# A nanobody on the helical face of a Moraxella winged helix-turn-helix protein

The surface this nanobody covers is formed by two helices, the loops beside them and the end of a strand, and it mixes nonpolar side chains with polar and charged ones. It belongs to a winged helix-turn-helix domain-containing protein from Moraxella, and the sequence here may be just one domain of that protein. All structures and binding effects below come from computation, not from measurement.

Target sequence: MNNKQSNQITHADAVMAELAKGRHISYREMIIELGINHPKDIILKLRKAGQPIERYRVNHANGKHHYNFYLA

Starting nanobody (VHH): QVQLVESGGGLVQAGDSLRLSCAASGRTRLIGYIAWFRQAPGKEREFVAAINWRDGNTYYADSVRGRFTISKDNAKNTVNLRMNSLKSEDTAIYYCAAVFYITPNALRNEELYHYWGQGTQVTVSS

Folding the sequences together gives this model.
């Protein structure tokens, strides 16, 4: 199945399902695996809905970093 | 983070009524919805009804609309399914399930629910 969910499943539903499984997920994974163009908006929406989503920084050898998100 | 325990199943005659209960414990303040699903032998599990934990809005499958009523007892953190006018087609294992966040259009999608009870058997004899 490609990155699109059924008509009845939104991007917020998909991200919440991954977090609820205990997965730590990055913006890149949300983009590539779930087909989400604006993952920051999805995280904001879920936090506003009261979900305790936390993040931590992962530093790379090249000086770049990313964040992983999880359900605390 | 949420535990669910169903009760109230049993053997009844067609036309009878039965009440199922789903007791929730744990991080219940984060619950968005509680839903009932059912699975008859040899069939896929299907959505029955759901209730929004916070505002009490209810949702029903067409096959049970008018016969089943879902409600929440806030004092006991319990969701009830009152089943009237039972038919043999209602014979199934009934499961309650919980989700912290789901959009209403996705309520029927069982794969989005993360916490499940063990199920309670309802058998309706003709």
């Amino acid at each position: 199945m490609n990155n699109k969910q059924s008509n009845q499943i939104t991007h917020a539903d998909a991200v919440m399902a991954e977090l609820a499984k205990g997965r730590h997920i990055s913006y890149r994974e949300m983009i590539i695996e779930l087909g989400i163009n604006h993952p920051k908006d999805i995280i904001l929406k879920l936090r506003k809905a009261g979900q305790p989503i936390e993040r931590y920084r992962v530093n790379h050898a090249n000086g770049k970093h990313h964040y992983n998100f999880y359900l605390a | 983070q949420v535990q669910l325990v169903e009760s109230g199943g049993g053997l009844v005659q067609a036309g009878d009524s039965l009440r199922l209960s789903c007791a929730a414990s744990g991080r219940t303040r984060l619950i968005g919805y509680i839903a009932w699903f059912r699975q008859a032998p040899g069939k896929e599990r299907e959505f029955v009804a759901a209730i929004n934990w916070r505002d009490g809005n209810t949702y029903y499958a067409d096959s049970v609309r008018g016969r089943f009523t879902i409600s929440k007892d806030n004092a006991k953190n319990t969701v009830n399914l009152r089943m009237n006018s039972l038919k043999s087609e209602d014979t199934a294992i009934y499961y309650c399930a919980a989700v912290f966040y789901i959009t209403p259009n996705a309520l029927r999608n069982e794969e989005l629910y993360h916490y499940w009870g063990q199920g309670t058997q309802v058998t309706v004899s003709s």

Residues are numbered sequentially along each chain, not by an antibody scheme, and CDR1, CDR2 and CDR3 are the nanobody's binding loops. Each variant is made from the best design so far and compared with it. The starting design has no reliably predicted position on the target.

## CDR3 and CDR2 along the target's helices and loops

The first variant has valine in place of Ile102 and histidine in place of Asn109, both in CDR3, and gives a predicted gain. The nanobody now takes up a defined position, with His109 resting against the target's Gln5 and Ile9 and Val102 just grazing the target's Asp13. A histidine ring offers a broader packing surface than asparagine, which may help beside Ile9, but the effects of the two mutations cannot be separated. Both are carried forward.

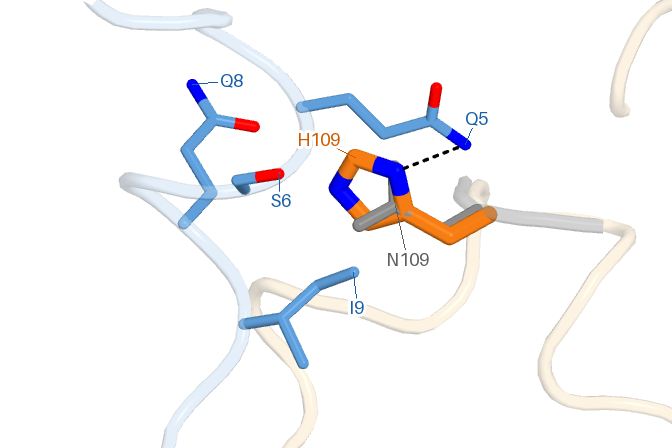
Histidine in place of Asn109, with the old side chain in gray, the new one in orange and target residues Gln5, Ser6, Gln8 and Ile9 in blue. Each close-up shows one of several predicted models, with close polar atoms joined by dashes; the description keeps to bonds found in a majority of the models.

With leucine in place of Arg54 in CDR2 and valine in place of Phe100 in CDR3, the modelled interface deteriorates sharply. Beforehand, Arg54 only brushes the target's Ala49, whereas Phe100 lies against the target's Met16 and Leu71 and makes a backbone hydrogen bond to its Gln51. Afterwards the nanobody cannot be placed with confidence. A short, β-branched valine may fail to reach that nonpolar patch, though Leu54 could share the blame. Neither mutation is kept.

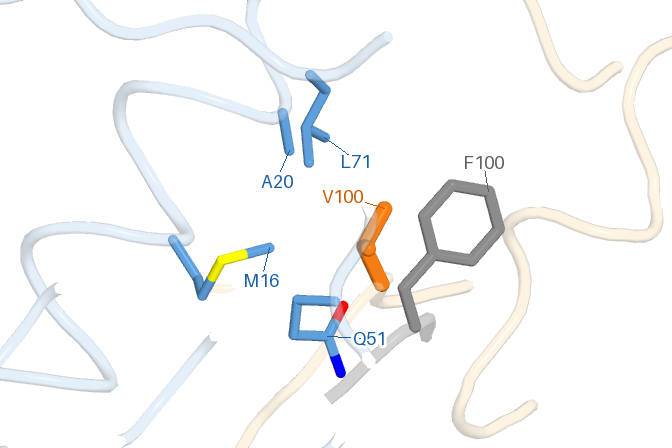
Valine in place of Phe100, with target residues Met16, Ala20, Gln51 and Leu71.

Lysine in place of Arg54, on its own, leaves predicted binding about the same. The positive charge remains, but the faint contact with the target's Ala49 disappears and lysine finds no lasting partner. That contact therefore seems to contribute little. The best design so far retains Arg54.

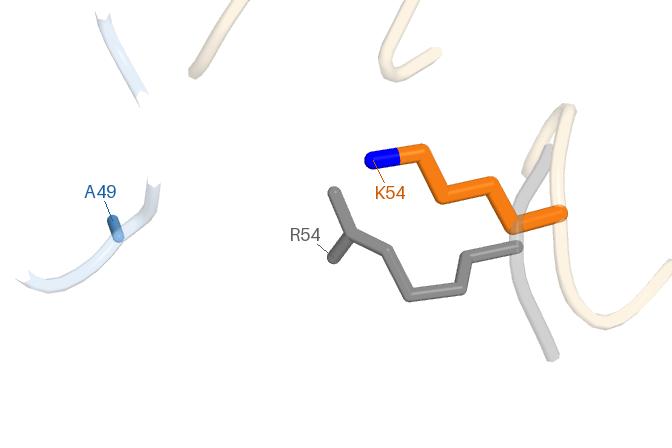
Lysine in place of Arg54, with target residue Ala49.

## CDR1 and the target loop at Pro52

A variant with histidine in place of Leu30 is expected to be a weaker binder. This CDR1 leucine sits against the target's Pro52, and with histidine there the complex has no dependable arrangement. Proline's ring presents a hydrocarbon surface, which probably suits an aliphatic side chain better than a polar imidazole. Leu30 stays.

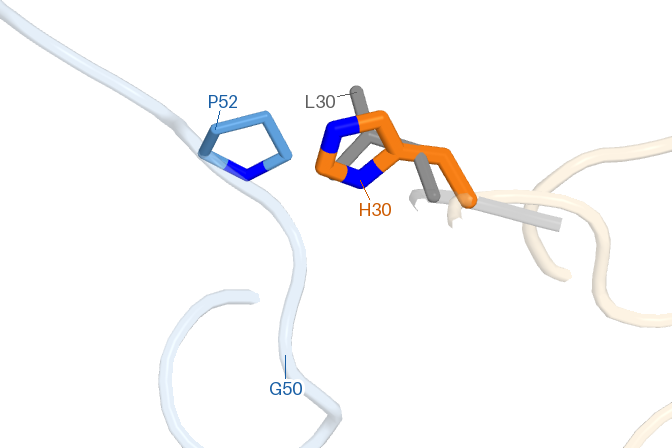
Histidine in place of Leu30, with target residues Gly50 and Pro52.

## CDR3 across the helical face

Glutamate in place of Tyr101 brings a large predicted loss. The tyrosine spans both target helices, touching Ala12 and Met16 on one and Leu46 and Ala49 on the other, along with Gln51 in the following loop. The glutamate variant has no trustworthy placement. The likely cost is twofold: a broad ring is removed, and a charge that prefers water is offered to a mostly nonpolar site. The mutation is dropped.

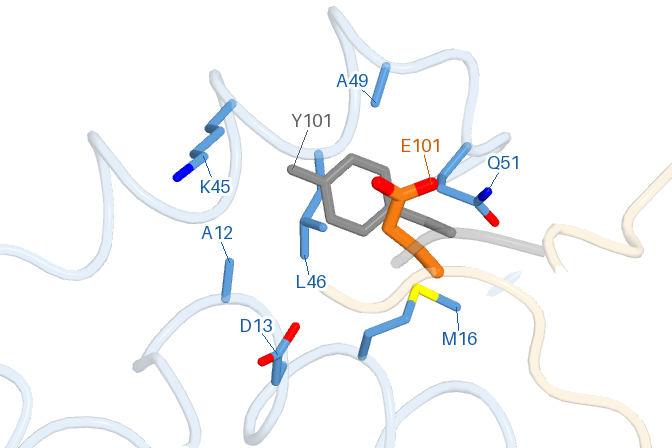
Glutamate in place of Tyr101, with target residues including Ala12, Met16, Leu46, Ala49 and Gln51.

The next variant combines glutamine in place of Thr103 with asparagine in place of Glu111, and is expected to be a much weaker binder. Thr103 nestles against the target's Thr10 and Asp13, hydrogen bonding to Asp13 through both backbone and side chain, while Glu111 only skims the target's Ile9. With the mutations, the prediction settles on no clear binding mode. Glutamine's polar group sits farther from the backbone than threonine's hydroxyl and may miss Asp13. That seems the likelier cause, although neither mutation is tested alone. Both are discarded.

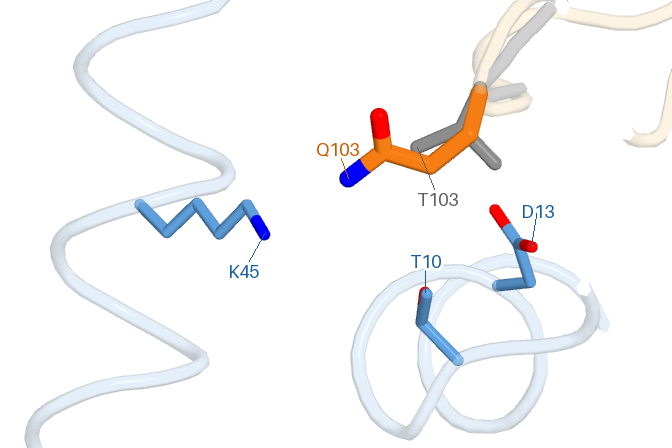
Glutamine in place of Thr103, with target residues Thr10, Asp13 and Lys45.

With alanine in place of His114, near the end of CDR3, the modelled interface improves. Histidine lies against the target's Ala17, Ala20 and Lys21, and alanine keeps just Ala20 in this variant. Elsewhere, the binder's Arg108 comes into contact with the target's Asn7. A smaller footprint does not by itself explain a gain, but a methyl group may fit this alanine-rich stretch of helix more easily and let the loop settle. Ala114 is carried forward.

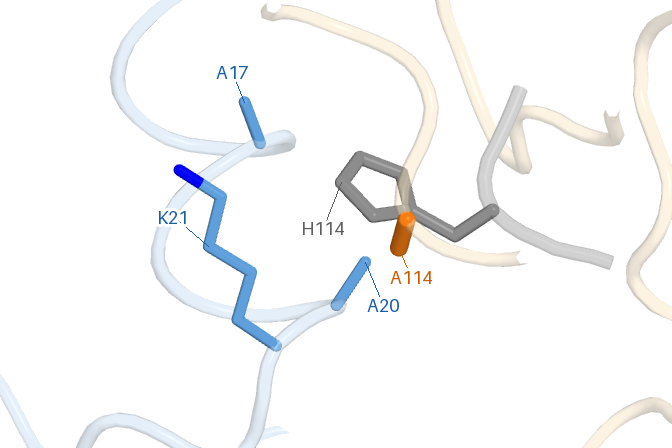
Alanine in place of His114, with target residues Ala17, Ala20 and Lys21.

## CDR3 where the target's N-terminal loop meets the helix

Serine in place of Asn105 makes no appreciable difference to predicted binding. Asparagine has glancing contacts with the target's Ser6, Asn7 and Gln8, and serine retains those with Asn7 and Gln8. Nearby, the binder's Thr103 gains a hydrogen bond to the target's Thr10 but loses its packing against Asp13. These shifts may offset each other, and either small polar residue appears acceptable at this edge. Asn105 is retained.

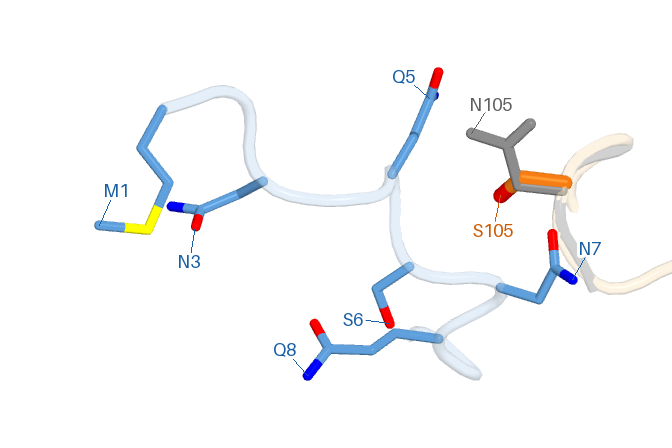
Serine in place of Asn105, with target residues including Ser6, Asn7 and Gln8.

Tyrosine in place of Pro104, together with tyrosine in place of Leu112, produces a large predicted loss. Pro104 has no persistent contact with the target, while Leu112 fits against the target's Ile9 and Asp13. The double mutant cannot be positioned reliably. A tyrosine may be too bulky for the leucine's site, or removing the rigid proline may alter the shape of CDR3, and this variant cannot distinguish the two. Neither mutation is kept.

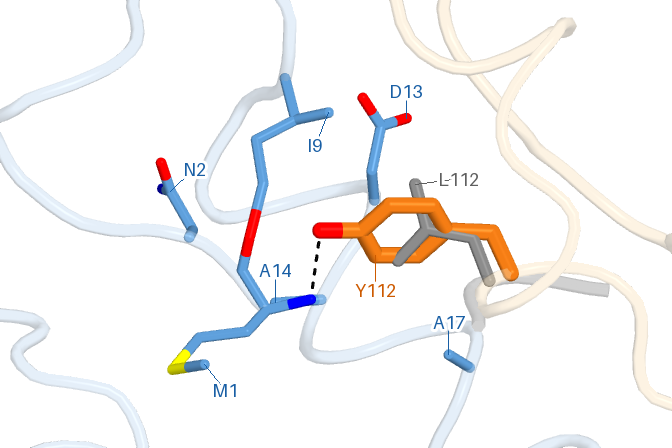
Tyrosine in place of Leu112, with target residues including Ile9, Asp13, Ala14 and Ala17.

When the only mutation is lysine in place of Leu112, the modelled interface deteriorates severely. In the best design so far, this leucine touches the target's Ile9, Asp13 and Ala17, and with lysine no convincing complex is predicted. Although lysine could in principle pair with Asp13, the result suggests that nonpolar packing between Ile9 and Ala17 matters more. Leu112 stays.

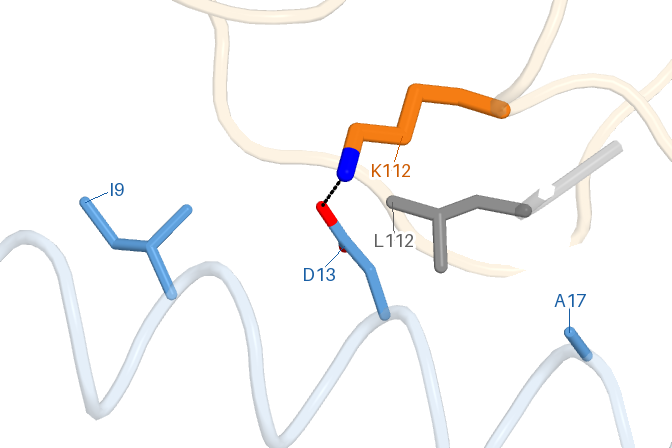
Lysine in place of Leu112, with target residues Ile9, Asp13 and Ala17.

A variant with serine in place of Asn105 and glycine in place of Arg108 is expected to bind about as well as the best design so far. Ser105 keeps only a light touch on the target's Gln8, and Gly108 gives up arginine's contact with the target's Asn7. As with the serine alone, the binder's Thr103 trades packing against the target's Asp13 for a hydrogen bond to Thr10. The whole arginine side chain thus appears dispensable. The pair is not carried forward.

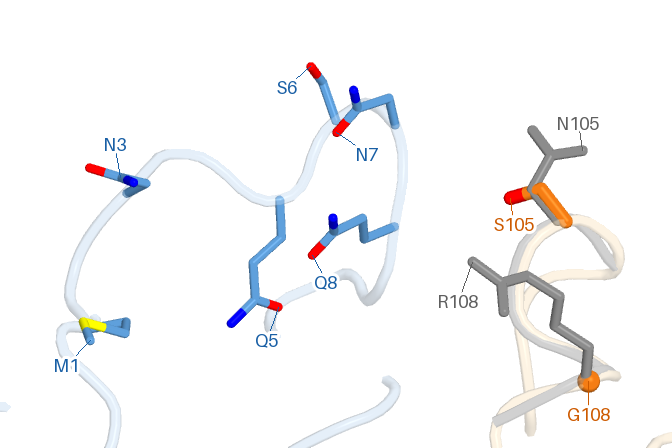
Serine in place of Asn105 and glycine in place of Arg108, with target residues including Ser6, Asn7 and Gln8.

Lysine in place of Asn105 leaves the modelled interface essentially unchanged. Lysine grazes the target's Asn7 and Gln8, losing only asparagine's slight contact with Ser6. Since a long, charged side chain does about as well as a short, neutral one, the position is probably largely exposed to water. The design keeps Asn105.

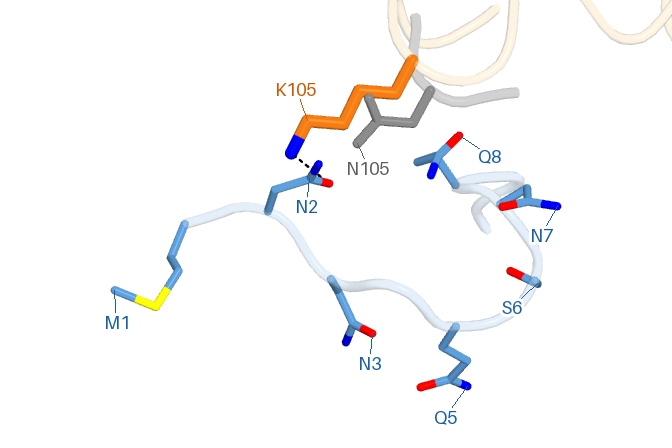
Lysine in place of Asn105, with target residues including Gln5, Ser6, Asn7 and Gln8.

Serine in place of Arg108 and serine in place of His109 together give a predicted loss. Ser108 does not reach the target's Asn7 as arginine does. Ser109 still touches the target's Ile9 but lacks histidine's hydrogen bond to the Asn7 backbone, and closer contact between the binder's Asn105 and the target's Gln8 does not compensate. Because glycine is tolerated at 108, the shortened side chain at 109 is the more plausible cause, though it is not isolated here. Both mutations are dropped.

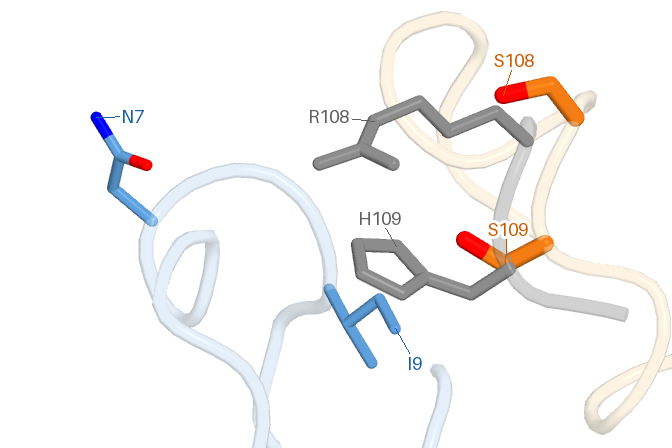
Serine in place of His109 and serine in place of Arg108, with target residues Asn7 and Ile9.

## CDR3 around the target's Met16 and Ala17

With leucine in place of Phe100, the nanobody is expected to be a stronger binder. At this stage phenylalanine contacts the target's Met16 and Leu71, without its earlier backbone hydrogen bond to Gln51. Leucine keeps Met16, exchanges Leu71 for Ala20 and restores that bond, while the binder's Arg108 loses contact with the target's Asn7. Leucine may be long enough to cover the patch, as valine perhaps is not, yet compact enough to let the backbone approach Gln51. Leu100 is carried forward.

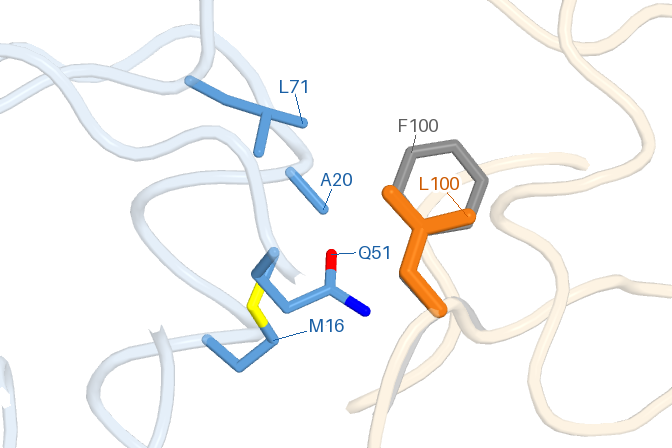
Leucine in place of Phe100, with target residues Met16, Ala20, Gln51 and Leu71.

Lysine in place of Tyr101 causes a steep predicted loss. Tyrosine here contacts the target's Ala12, Asp13, Met16, Leu46 and Ala49, whereas lysine leaves the nanobody's position uncertain. Both a positive and a negative replacement fare badly, which points to a need for a broad, uncharged side chain, even with the target's Asp13 and Lys45 close by. Tyr101 stays.

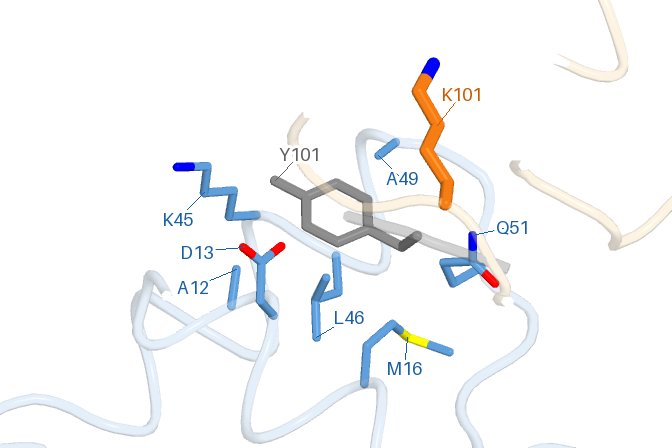
Lysine in place of Tyr101, with target residues including Ala12, Asp13, Met16, Lys45, Leu46 and Ala49.

With methionine in place of Leu112, the modelled interface deteriorates. Methionine touches the same target residues as leucine, namely Ile9, Asp13 and Ala17, so its own contacts do not explain the result. The losses appear elsewhere: the binder's Leu100 gives up the target's Ala20 and the backbone hydrogen bond to Gln51, and the binder's Thr103 no longer rests against the target's Thr10. The longer, unbranched side chain may shift how the whole of CDR3 sits. Leu112 is retained.

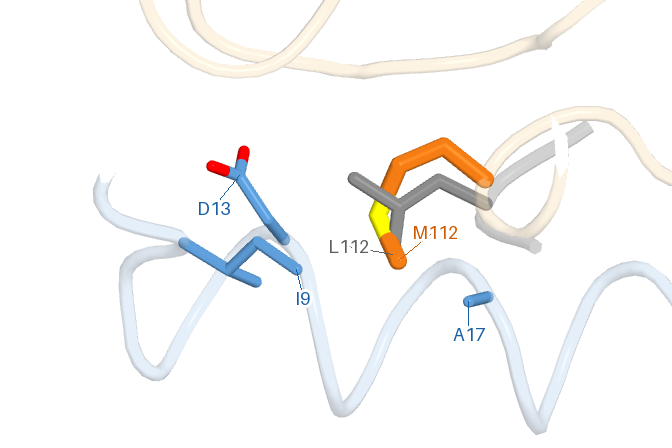
Methionine in place of Leu112, with target residues Ile9, Asp13 and Ala17.

## The whole interface

The best design overall has leucine in place of Phe100, valine in place of Ile102, histidine in place of Asn109 and alanine in place of His114. It shows a large predicted gain over the start, and its interface is modelled with moderate confidence.

Final nanobody: QVQLVESGGGLVQAGDSLRLSCAASGRTRLIGYIAWFRQAPGKEREFVAAINWRDGNTYYADSVRGRFTISKDNAKNTVNLRMNSLKSEDTAIYYCAAVLYVTPNALRHEELYAYWGQGTQVTVSS

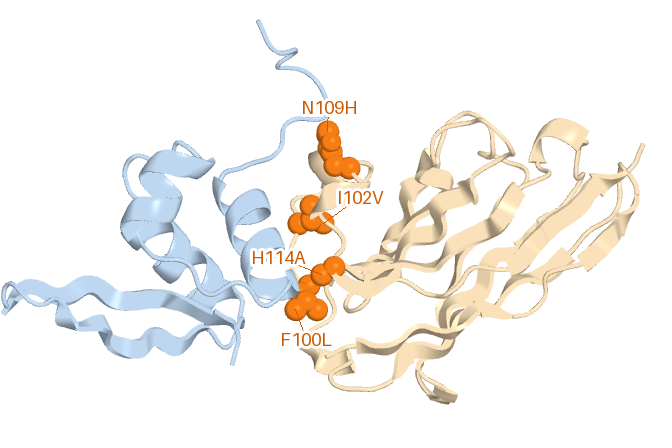
The whole final complex, with the target in pale blue, the binder in pale orange and the side chains that differ from the start as orange spheres.

The predictions favor a binder that lays uncharged, closely fitting CDR3 side chains along the target's helices. Tyr101 supplies an aromatic ring between the target's Met16 and Leu46, Leu100 covers its Met16 and Ala20, and Leu112 fits between its Ile9 and Ala17. Smaller binder residues fill in around them, with Val102 against the target's Asp13, Ala106 against Ile9, and Ala114 against Ala20 and Lys21. In CDR1, nonpolar Leu30 is preferred to histidine over the target's Pro52.

Hydrogen bonds complete the modelled interface. The binder's Thr103 engages the target's Asp13 and His109 reaches the backbone of its Asn7, and both look worth keeping, although the evidence comes from paired mutations. The binder's Arg27 and Tyr115 bond to the target backbone at Ala72 and Ala20 respectively, but no variant tests them. Binder positions 54, 105 and 108 show some latitude, with no predicted gain from the replacements tried.

The predictions argue against a charge at 101, lysine or even methionine at 112, and histidine at 30 or 114. Less certainly, they also disfavor valine at 100, glutamine at 103, serine at 109 and tyrosine at 104 or 112.